Substitutions in a nanobody modelled against a BlaI/MecI/CopY family regulator

The target was a BlaI/MecI/CopY family transcriptional regulator from Mycobacteriales, or possibly one domain of it.

Target sequence: MPKRETTPITVLGGAKRRPERRFTRKKQLGDLEKLVMDYLWSVNTPTTVRQVHEAISLHRSLAYTTVMTVMNRLARKDLLTQHRDSRAHRFSPTQAQSELVANMMVDALHEAPEPNGRSTALMRFVGKVGVDELATLRRTLAELDDATLRGRSA

Starting nanobody, numbered sequentially rather than by an antibody scheme: QVQLVESGGGSVQPGESLRLSCQASGRFFTLLFMAWYRQAPGKQRELVARITNGGTATYGDSAWGRFTISRDNTRNTVYLQMTSLNVEDTAVYYCNGRRIIYRGGIEVYDYWGRGTQVTVSS

Here is the predicted structure of the unmutated complex.
Amino acid sequence: MPKRETTPITVLGGAKRRPERRFTRKKQLGDLEKLVMDYLWSVNTPTTVRQVHEAISLHRSLAYTTVMTVMNRLARKDLLTQHRDSRAHRFSPTQAQSELVANMMVDALHEAPEPNGRSTALMRFVGKVGVDELATLRRTLAELDDATLRGRSA
Amino acid sequence: QVQLVESGGGSVQPGESLRLSCQASGRFFTLLFMAWYRQAPGKQRELVARITNGGTATYGDSAWGRFTISRDNTRNTVYLQMTSLNVEDTAVYYCNGRRIIYRGGIEVYDYWGRGTQVTVSS
């Protein structure tokens, strides 16, 4: 089911999005972004800025408005989805953490040099995983193929 | 790095349907969140629909219930199926691709197409 999204639209150029701030501020903001994402993945439920602030302030002294700014920035980056269903704006991760890990693995694979670099990297990856991971991989691929065949045979 | 080319725009009458396509070049398509934006004359560009690389779709207020975004990762293509079009849907429609990189911090790179015109006139 598609979700309705009311996040404000920022018009961006056709290339890269870069923070406008100095890199000292960018690094501090980036560290806080990761802390917020880690928390929101751990609770796995739509969460208000206040709730996040309370949880994160156990480890750092942070202003409420700083947390709000970071969460809005994460929503603009599509890392968070903002829900406007009633009184308080709640946020949840746009993707599960497992999807983020999968994206990172694919992104790392794309660092491989041309030509055939991706195939070679995959072969070396398979050679590095253990027998249990190979069995899991085989089972997962078989389940995916079976789901595809059922869709075609129905 | 990534080039986006829209197609499928044109002129239609109210109530009719159109399907927009956006072809992406490059090897990063399966990492991209894809989106359609539109801009009518004298108005700000607004989100129409977004779809994650995993296939989860969200829609802007103007598109809800009438438009469907989808993607085909084997063809590096994202689609916008528009139905029940009205004159207020007249705009240039832009394809957006967003790459999100998780290293040290979170970096976002946006790619934009040149747009395709959709005109709905009675």

All structures and outcomes described here came from computation, and no affinity was measured.

The first mutant, F33I, was predicted to lose much of the starting nanobody's affinity. In CDR1, F33 had rested against target D78, T94 and Q95, whereas the mutant could not be placed reliably on the target. In these surroundings, a smaller, branched side chain may have covered that patch less well than the ring. The starting sequence remained the working design.

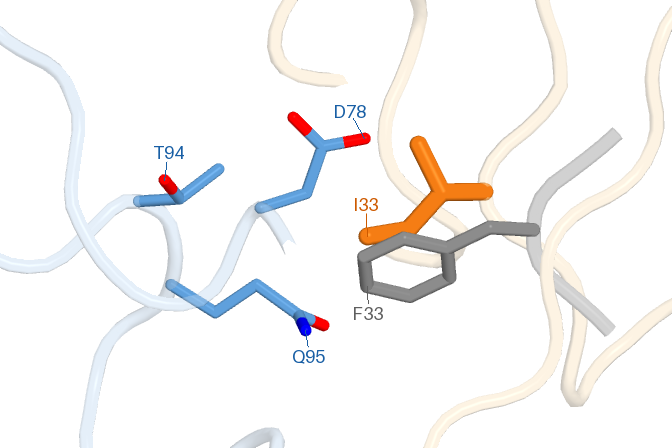
Binder F33I beside target D78, T94 and Q95, with the old side chain in gray, the new one in orange and target residues in blue. Each close-up shows one of several predicted models, with close polar atoms joined by dashes; the text counts only contacts that most of the models share.

For R98E in CDR3, predicted affinity declined steeply from that of the working design. Binder R98 had formed a salt bridge with target D78, packed against it and donated a hydrogen bond to the backbone of target R76. No dependable complex emerged, plausibly because glutamate cannot donate that bond and would bring a negative charge up to the aspartate.

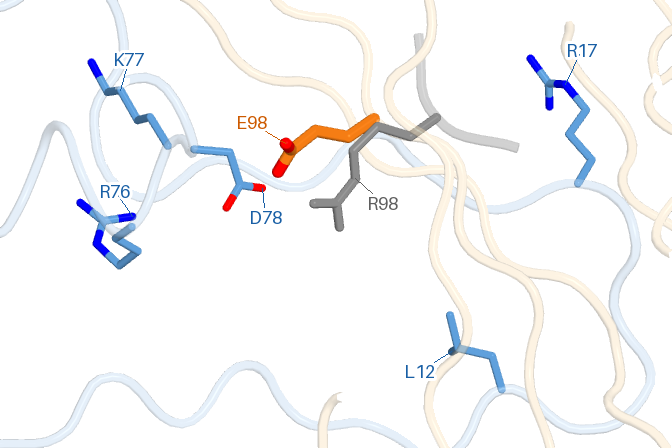
Binder R98E with target R76, K77 and D78.

After R50N/R98K/R99T/Y102N, the computed affinity was far lower. Binder R50 in CDR2 and R98 had both paired with target D78, binder R99 had paired with target D107, and binder Y102 had lain against target L79, L100 and M104. The mutant gave up positive charge and an aromatic ring together, and its binding mode was unresolved, so the loss could not be assigned to one substitution.

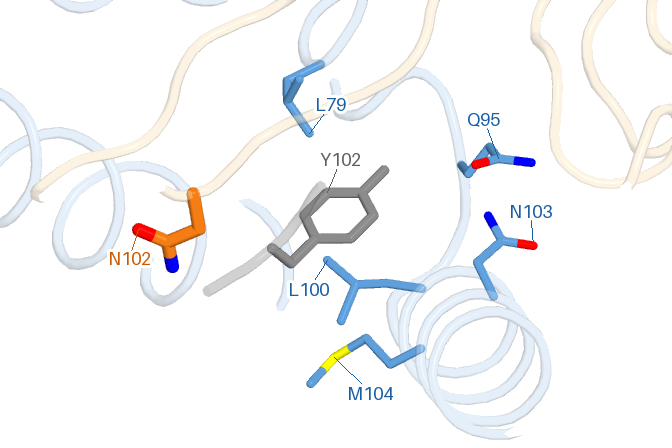
Binder Y102N, overlaid on the working design's pose, near target L79, L100 and M104.

F33M underperformed the working design in predicted affinity. The contacts of binder F33 with target D78, T94 and Q95 gave way to an uncertain placement. The penalty was smaller than for F33I, perhaps because a long, flexible methionine came closer to the ring's reach in the otherwise unchanged loop.

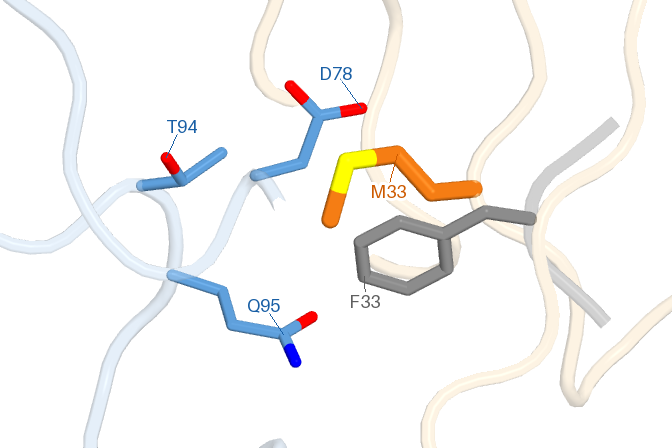
Binder F33M with target D78, T94 and Q95.

According to the prediction, L31K/R98N/R99H/V108Y bound far worse than the working design. In CDR1, L31 had touched target N103, V106 and D107, while V108 in CDR3 had leaned on target K77. The mutant had no well-defined pose. Removing the arginines that paired with target D78 and D107 was a likely cause, although the new charge at binder position 31 or the bulk at 108 could have contributed.

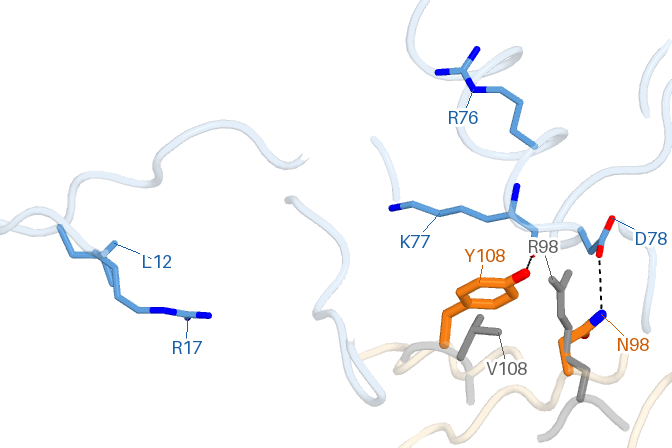
Binder V108Y and R98N near target R76, K77 and D78.

R27N/Y102K/I106P/D110S, compared with the working design, was predicted to reduce affinity sharply. Binder R27 had contacted target H110 and R118 and formed a salt bridge with E114, while binder D110 had no stable partner. Binder I106 had packed against target K77 and L79, with a backbone hydrogen bond to K77. No credible complex was obtained. Proline may have distorted the CDR3 backbone, and lysine probably suited the hydrophobic patch beneath binder Y102 poorly, but neither effect was isolated.

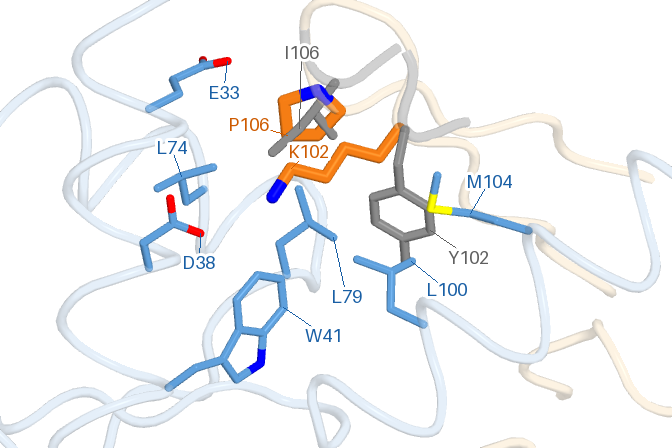
Binder I106P and Y102K near target L74, L79, L100 and M104.

The R98K mutant was expected to lose affinity for the target. Lysine kept the packing and salt bridge with target D78, but the hydrogen bond to the target R76 backbone disappeared and the nanobody moved. The loss was milder than with glutamate, suggesting that positive charge helped but that arginine's branched guanidinium group was better able to engage both partners.

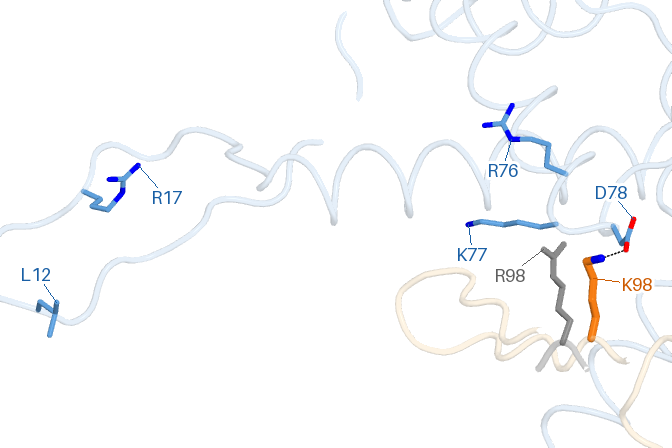
Binder R98K with target R76, K77 and D78.

For I100F in CDR3, the prediction was a decline in affinity from the working design. Isoleucine had touched target L79, and phenylalanine reached K77 as well. The nanobody repositioned, with its I106 gaining a backbone hydrogen bond to target E33 and its N53 losing a hydrogen bond to target Q95. Accommodating the ring may have cost more elsewhere than it gained locally.

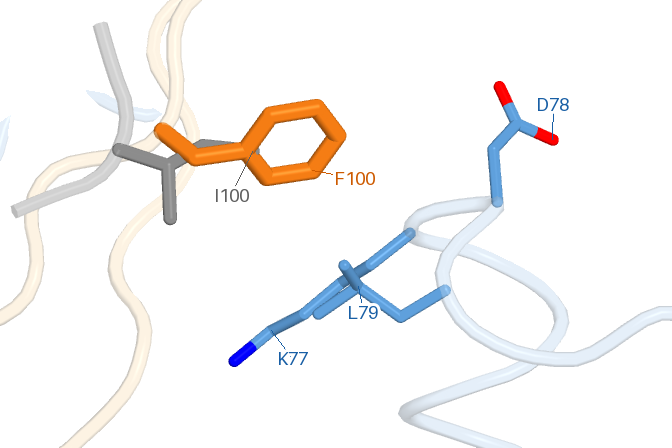
Binder I100F with target K77, D78 and L79.

After A57W in CDR2, the modelled affinity was about the same. Neither alanine nor tryptophan made lasting contact with the target, although the pose changed. The larger side chain apparently found nothing useful to cover, and it was not retained.

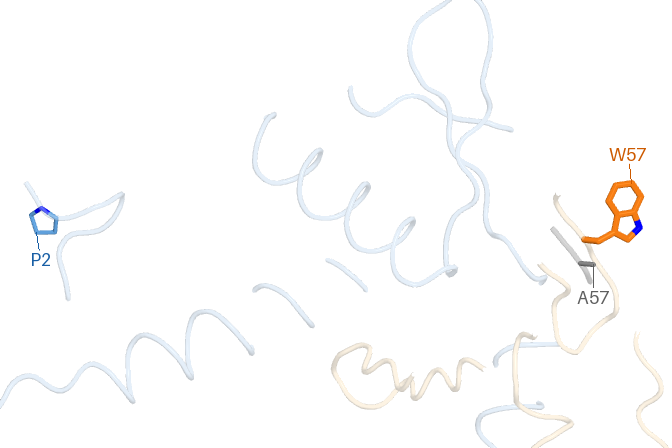
Binder A57W and target P2.

The set F33E/R98S/G104F/Y111R fell far short of the working design in predicted affinity. Binder F33 and R98 had both contacted target D78, whereas binder G104 and Y111 had no persistent contacts. The mutant could not be positioned with confidence. Introducing an acid near target D78 while removing its arginine partner was probably unfavorable, though the other changes may also have disturbed CDR3.

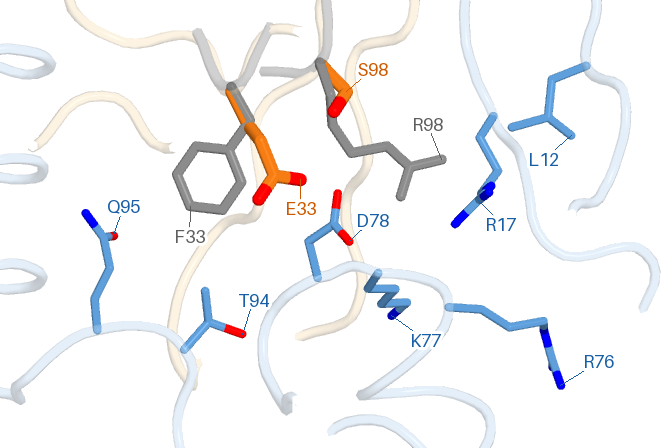
Binder F33E and R98S, overlaid on the working design's pose, near target R76, D78, T94 and Q95.

By the prediction, V108L bound far worse than the working design. Valine had packed against target K77, and with leucine no reliable arrangement was found. Although the change is chemically conservative, leucine is longer and branches farther from the backbone, so it may have crowded the site or supported the loop's shape less well.

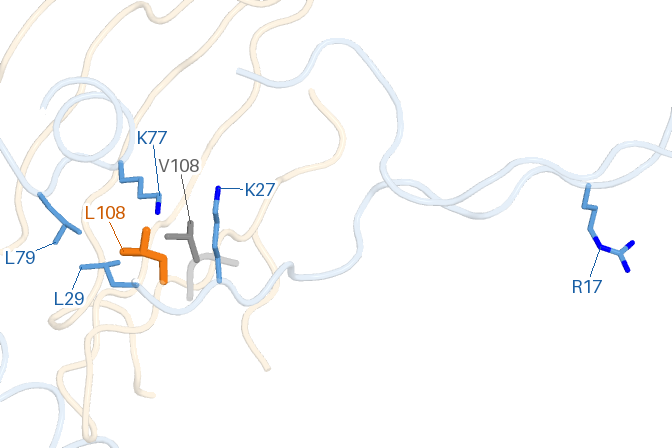
Binder V108L with target R17, K27, L29, K77 and L79.

Y109G, relative to the working design, was predicted to reduce affinity. Neither residue at this CDR3 position touched the target consistently, so direct contacts did not explain the result. The nanobody settled differently, possibly because glycine loosened the loop.

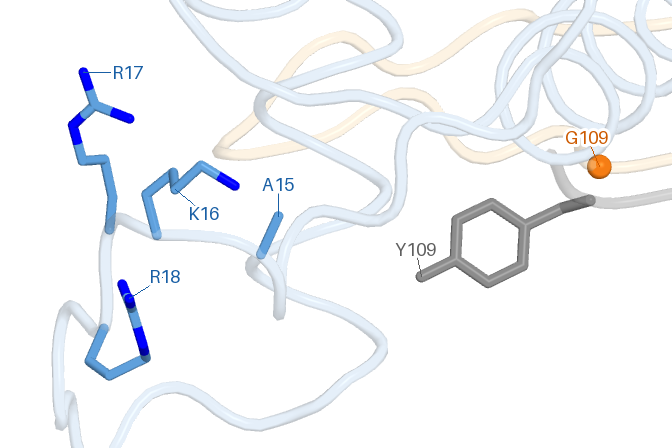
Binder Y109G with target A15, K16, R17 and R18.

The T58S/R98V/D110L/Y111H mutant was predicted to lose a great deal of affinity. Of the replaced binder residues, only R98 had steadily engaged the target, at R76 and D78, and valine could reproduce neither its hydrogen bond nor its salt bridge. The mutant's placement was uncertain. The result agreed with the single substitutions of R98, without excluding effects from the other changes.

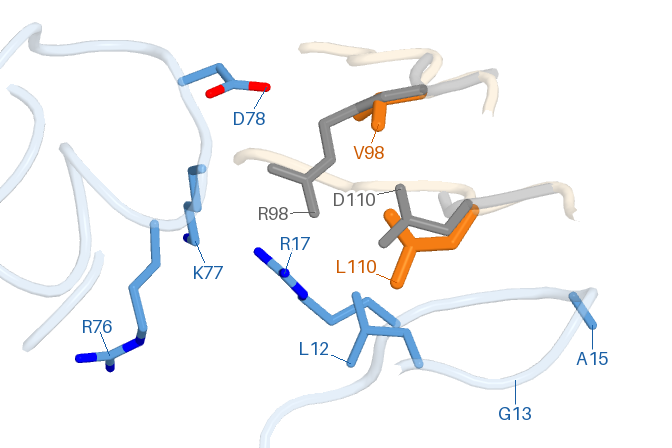
Binder D110L and R98V, overlaid on the working design's pose, near target R17, R76, K77 and D78.

For F28Y in CDR1, predicted affinity showed no real departure from the working design. Both rings lay against target H110, and despite some movement of the nanobody, the added hydroxyl found no partner. The starting sequence was again kept.

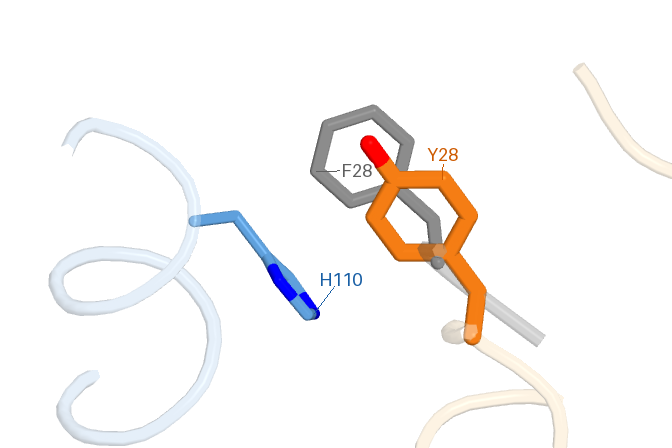
Binder F28Y with target H110.

After I106F in CDR3, the computed affinity was higher. Isoleucine had packed against target K77 and L79. In an adjusted pose, phenylalanine met target E33, K34, M37, L74, L79 and L100, kept the backbone hydrogen bond to K77 and added another to E33. The ring appeared to fill a largely hydrophobic recess that isoleucine had not, outweighing the lost contact between binder Y102 and target L100. This mutant became the working design.

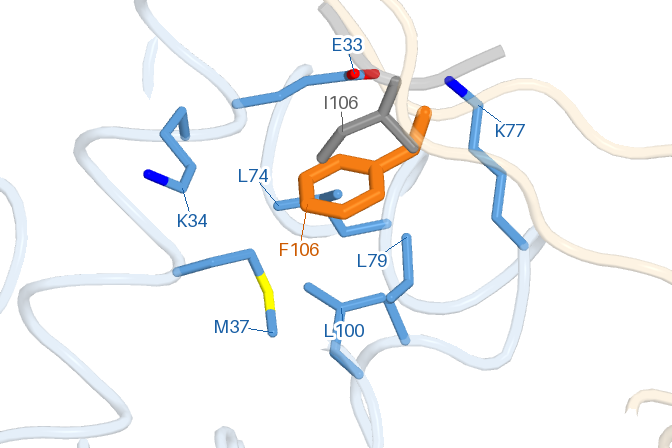
Binder I106F among target E33, K34, M37, L74, K77, L79 and L100.

R98P greatly underperformed the new working design in predicted affinity. Arginine's bonds to target R76 and D78 vanished, proline made no sustained contact, and the nanobody was displaced. Proline may also have strained the start of CDR3. Even with F106 present, the binder seemed to depend on R98.

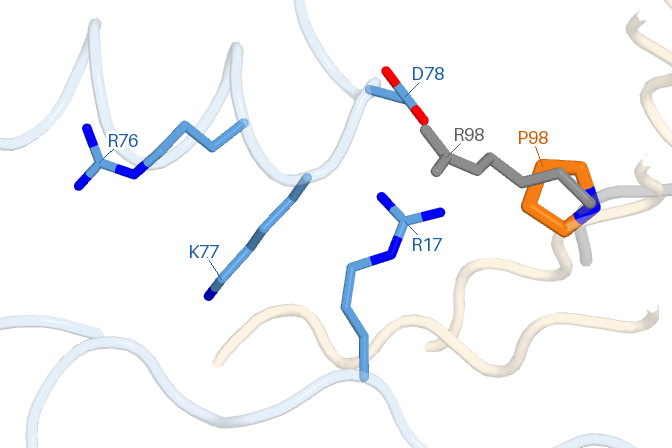
Binder R98P with target R17, R76, K77 and D78.

According to the calculation, T52S/T56D/I100V/F106V bound far worse than the working design. In CDR2, T52 had only grazed target T94, and T56 had no regular partner. In CDR3, I100 had rested on target D78 and L79, and F106 had occupied the recess around target M37 and L74. The mutant gave no trustworthy pose. Shrinking both CDR3 side chains probably removed hydrophobic packing, although the individual effects were not separated.

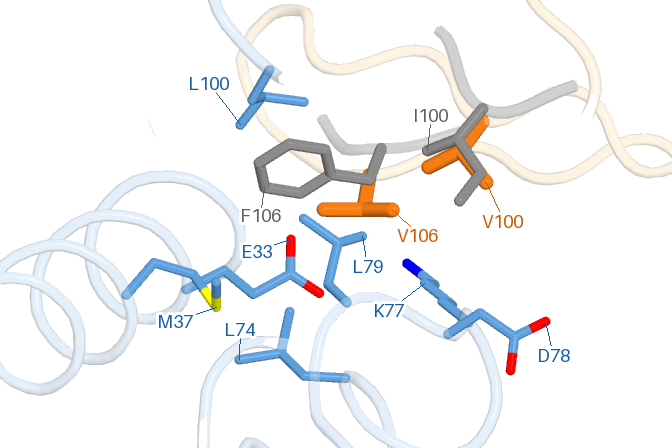
Binder F106V and I100V near target M37, L74, D78, L79 and L100.

F28R/L31I/F33I/N53S, compared with the working design, was predicted to enhance affinity. Binder R28 preserved the contact with target H110 and added a salt bridge to D107. Binder I31 touched target D107 in addition to N103 and V106, which leucine had contacted in the working design. Binder I33 kept target Q95 but gave up D78 and T94. In CDR2, where N53 had hydrogen-bonded only to target N103, S53 bonded to Q95, E99 and N103, including a backbone bond to Q95. Binder T52 also came to rest on target Q95, binder G54 gained a backbone hydrogen bond to target E99, and binder I100 reached target L100.

The smaller residues at binder positions 33 and 53 may have let CDR2 approach this polar surface more closely, but no single substitution could be credited. F33I had been strongly unfavorable on its own in the starting sequence, which suggested that its effect depended on the residues around it. All four substitutions were carried forward.

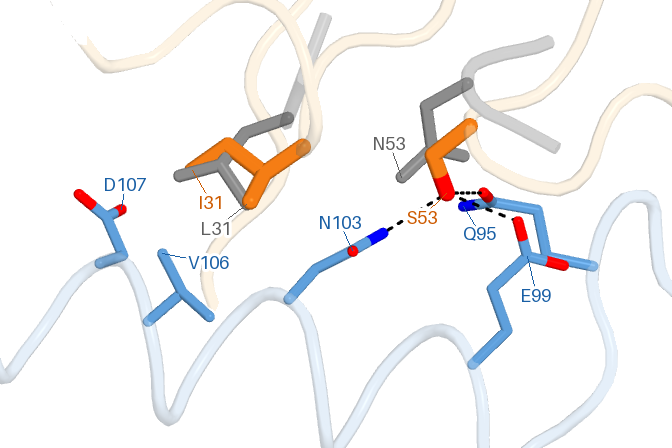
Binder L31I and N53S with target Q95, E99, N103, V106 and D107.

The best design overall was F28R/L31I/F33I/N53S/I106F. It was predicted to bind far better than the starting nanobody, and its interface was modelled with confidence.

Final sequence: QVQLVESGGGSVQPGESLRLSCQASGRRFTILIMAWYRQAPGKQRELVARITSGGTATYGDSAWGRFTISRDNTRNTVYLQMTSLNVEDTAVYYCNGRRIIYRGGFEVYDYWGRGTQVTVSS

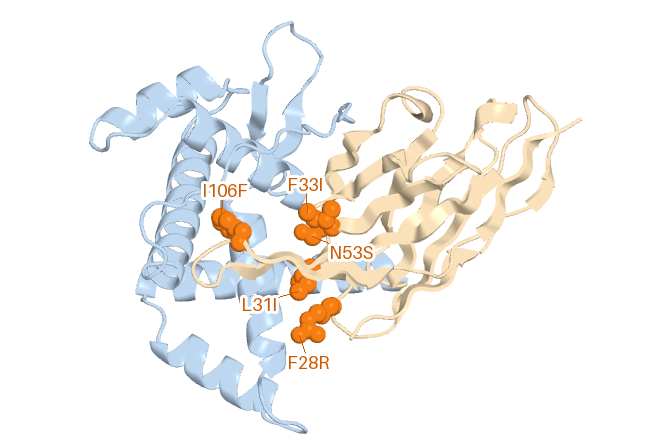
The final complex, with the target in pale blue, the binder in pale orange and side chains that differ from the start as orange spheres.

Taken together, the predictions favored a binder that met the target's aspartates with arginine: binder R50 and R98 at target D78, and binder R28 and R99 at target D107. The evidence was strongest for R98, which also bonded to the target R76 backbone and which even lysine did not fully replace. On the hydrophobic surface around target M37, L74 and L79, they favored an aromatic ring at binder position 106, with isoleucine at 100 and a compact valine at 108 nearby. Toward target Q95, E99 and N103, they favored a small hydrogen-bonding serine at binder position 53 with isoleucines at 31 and 33, though only as a set with R28. The final model also placed binder Y102 against target K34 and paired framework D61 with target R84, but neither was tested alone.

The predictions disfavored replacing binder R98, enlarging I100 or V108, putting glycine at 109, and exchanging F33 for isoleucine or methionine without accompanying changes. Extra bulk at binder position 57, which made no lasting target contact, brought no predicted benefit.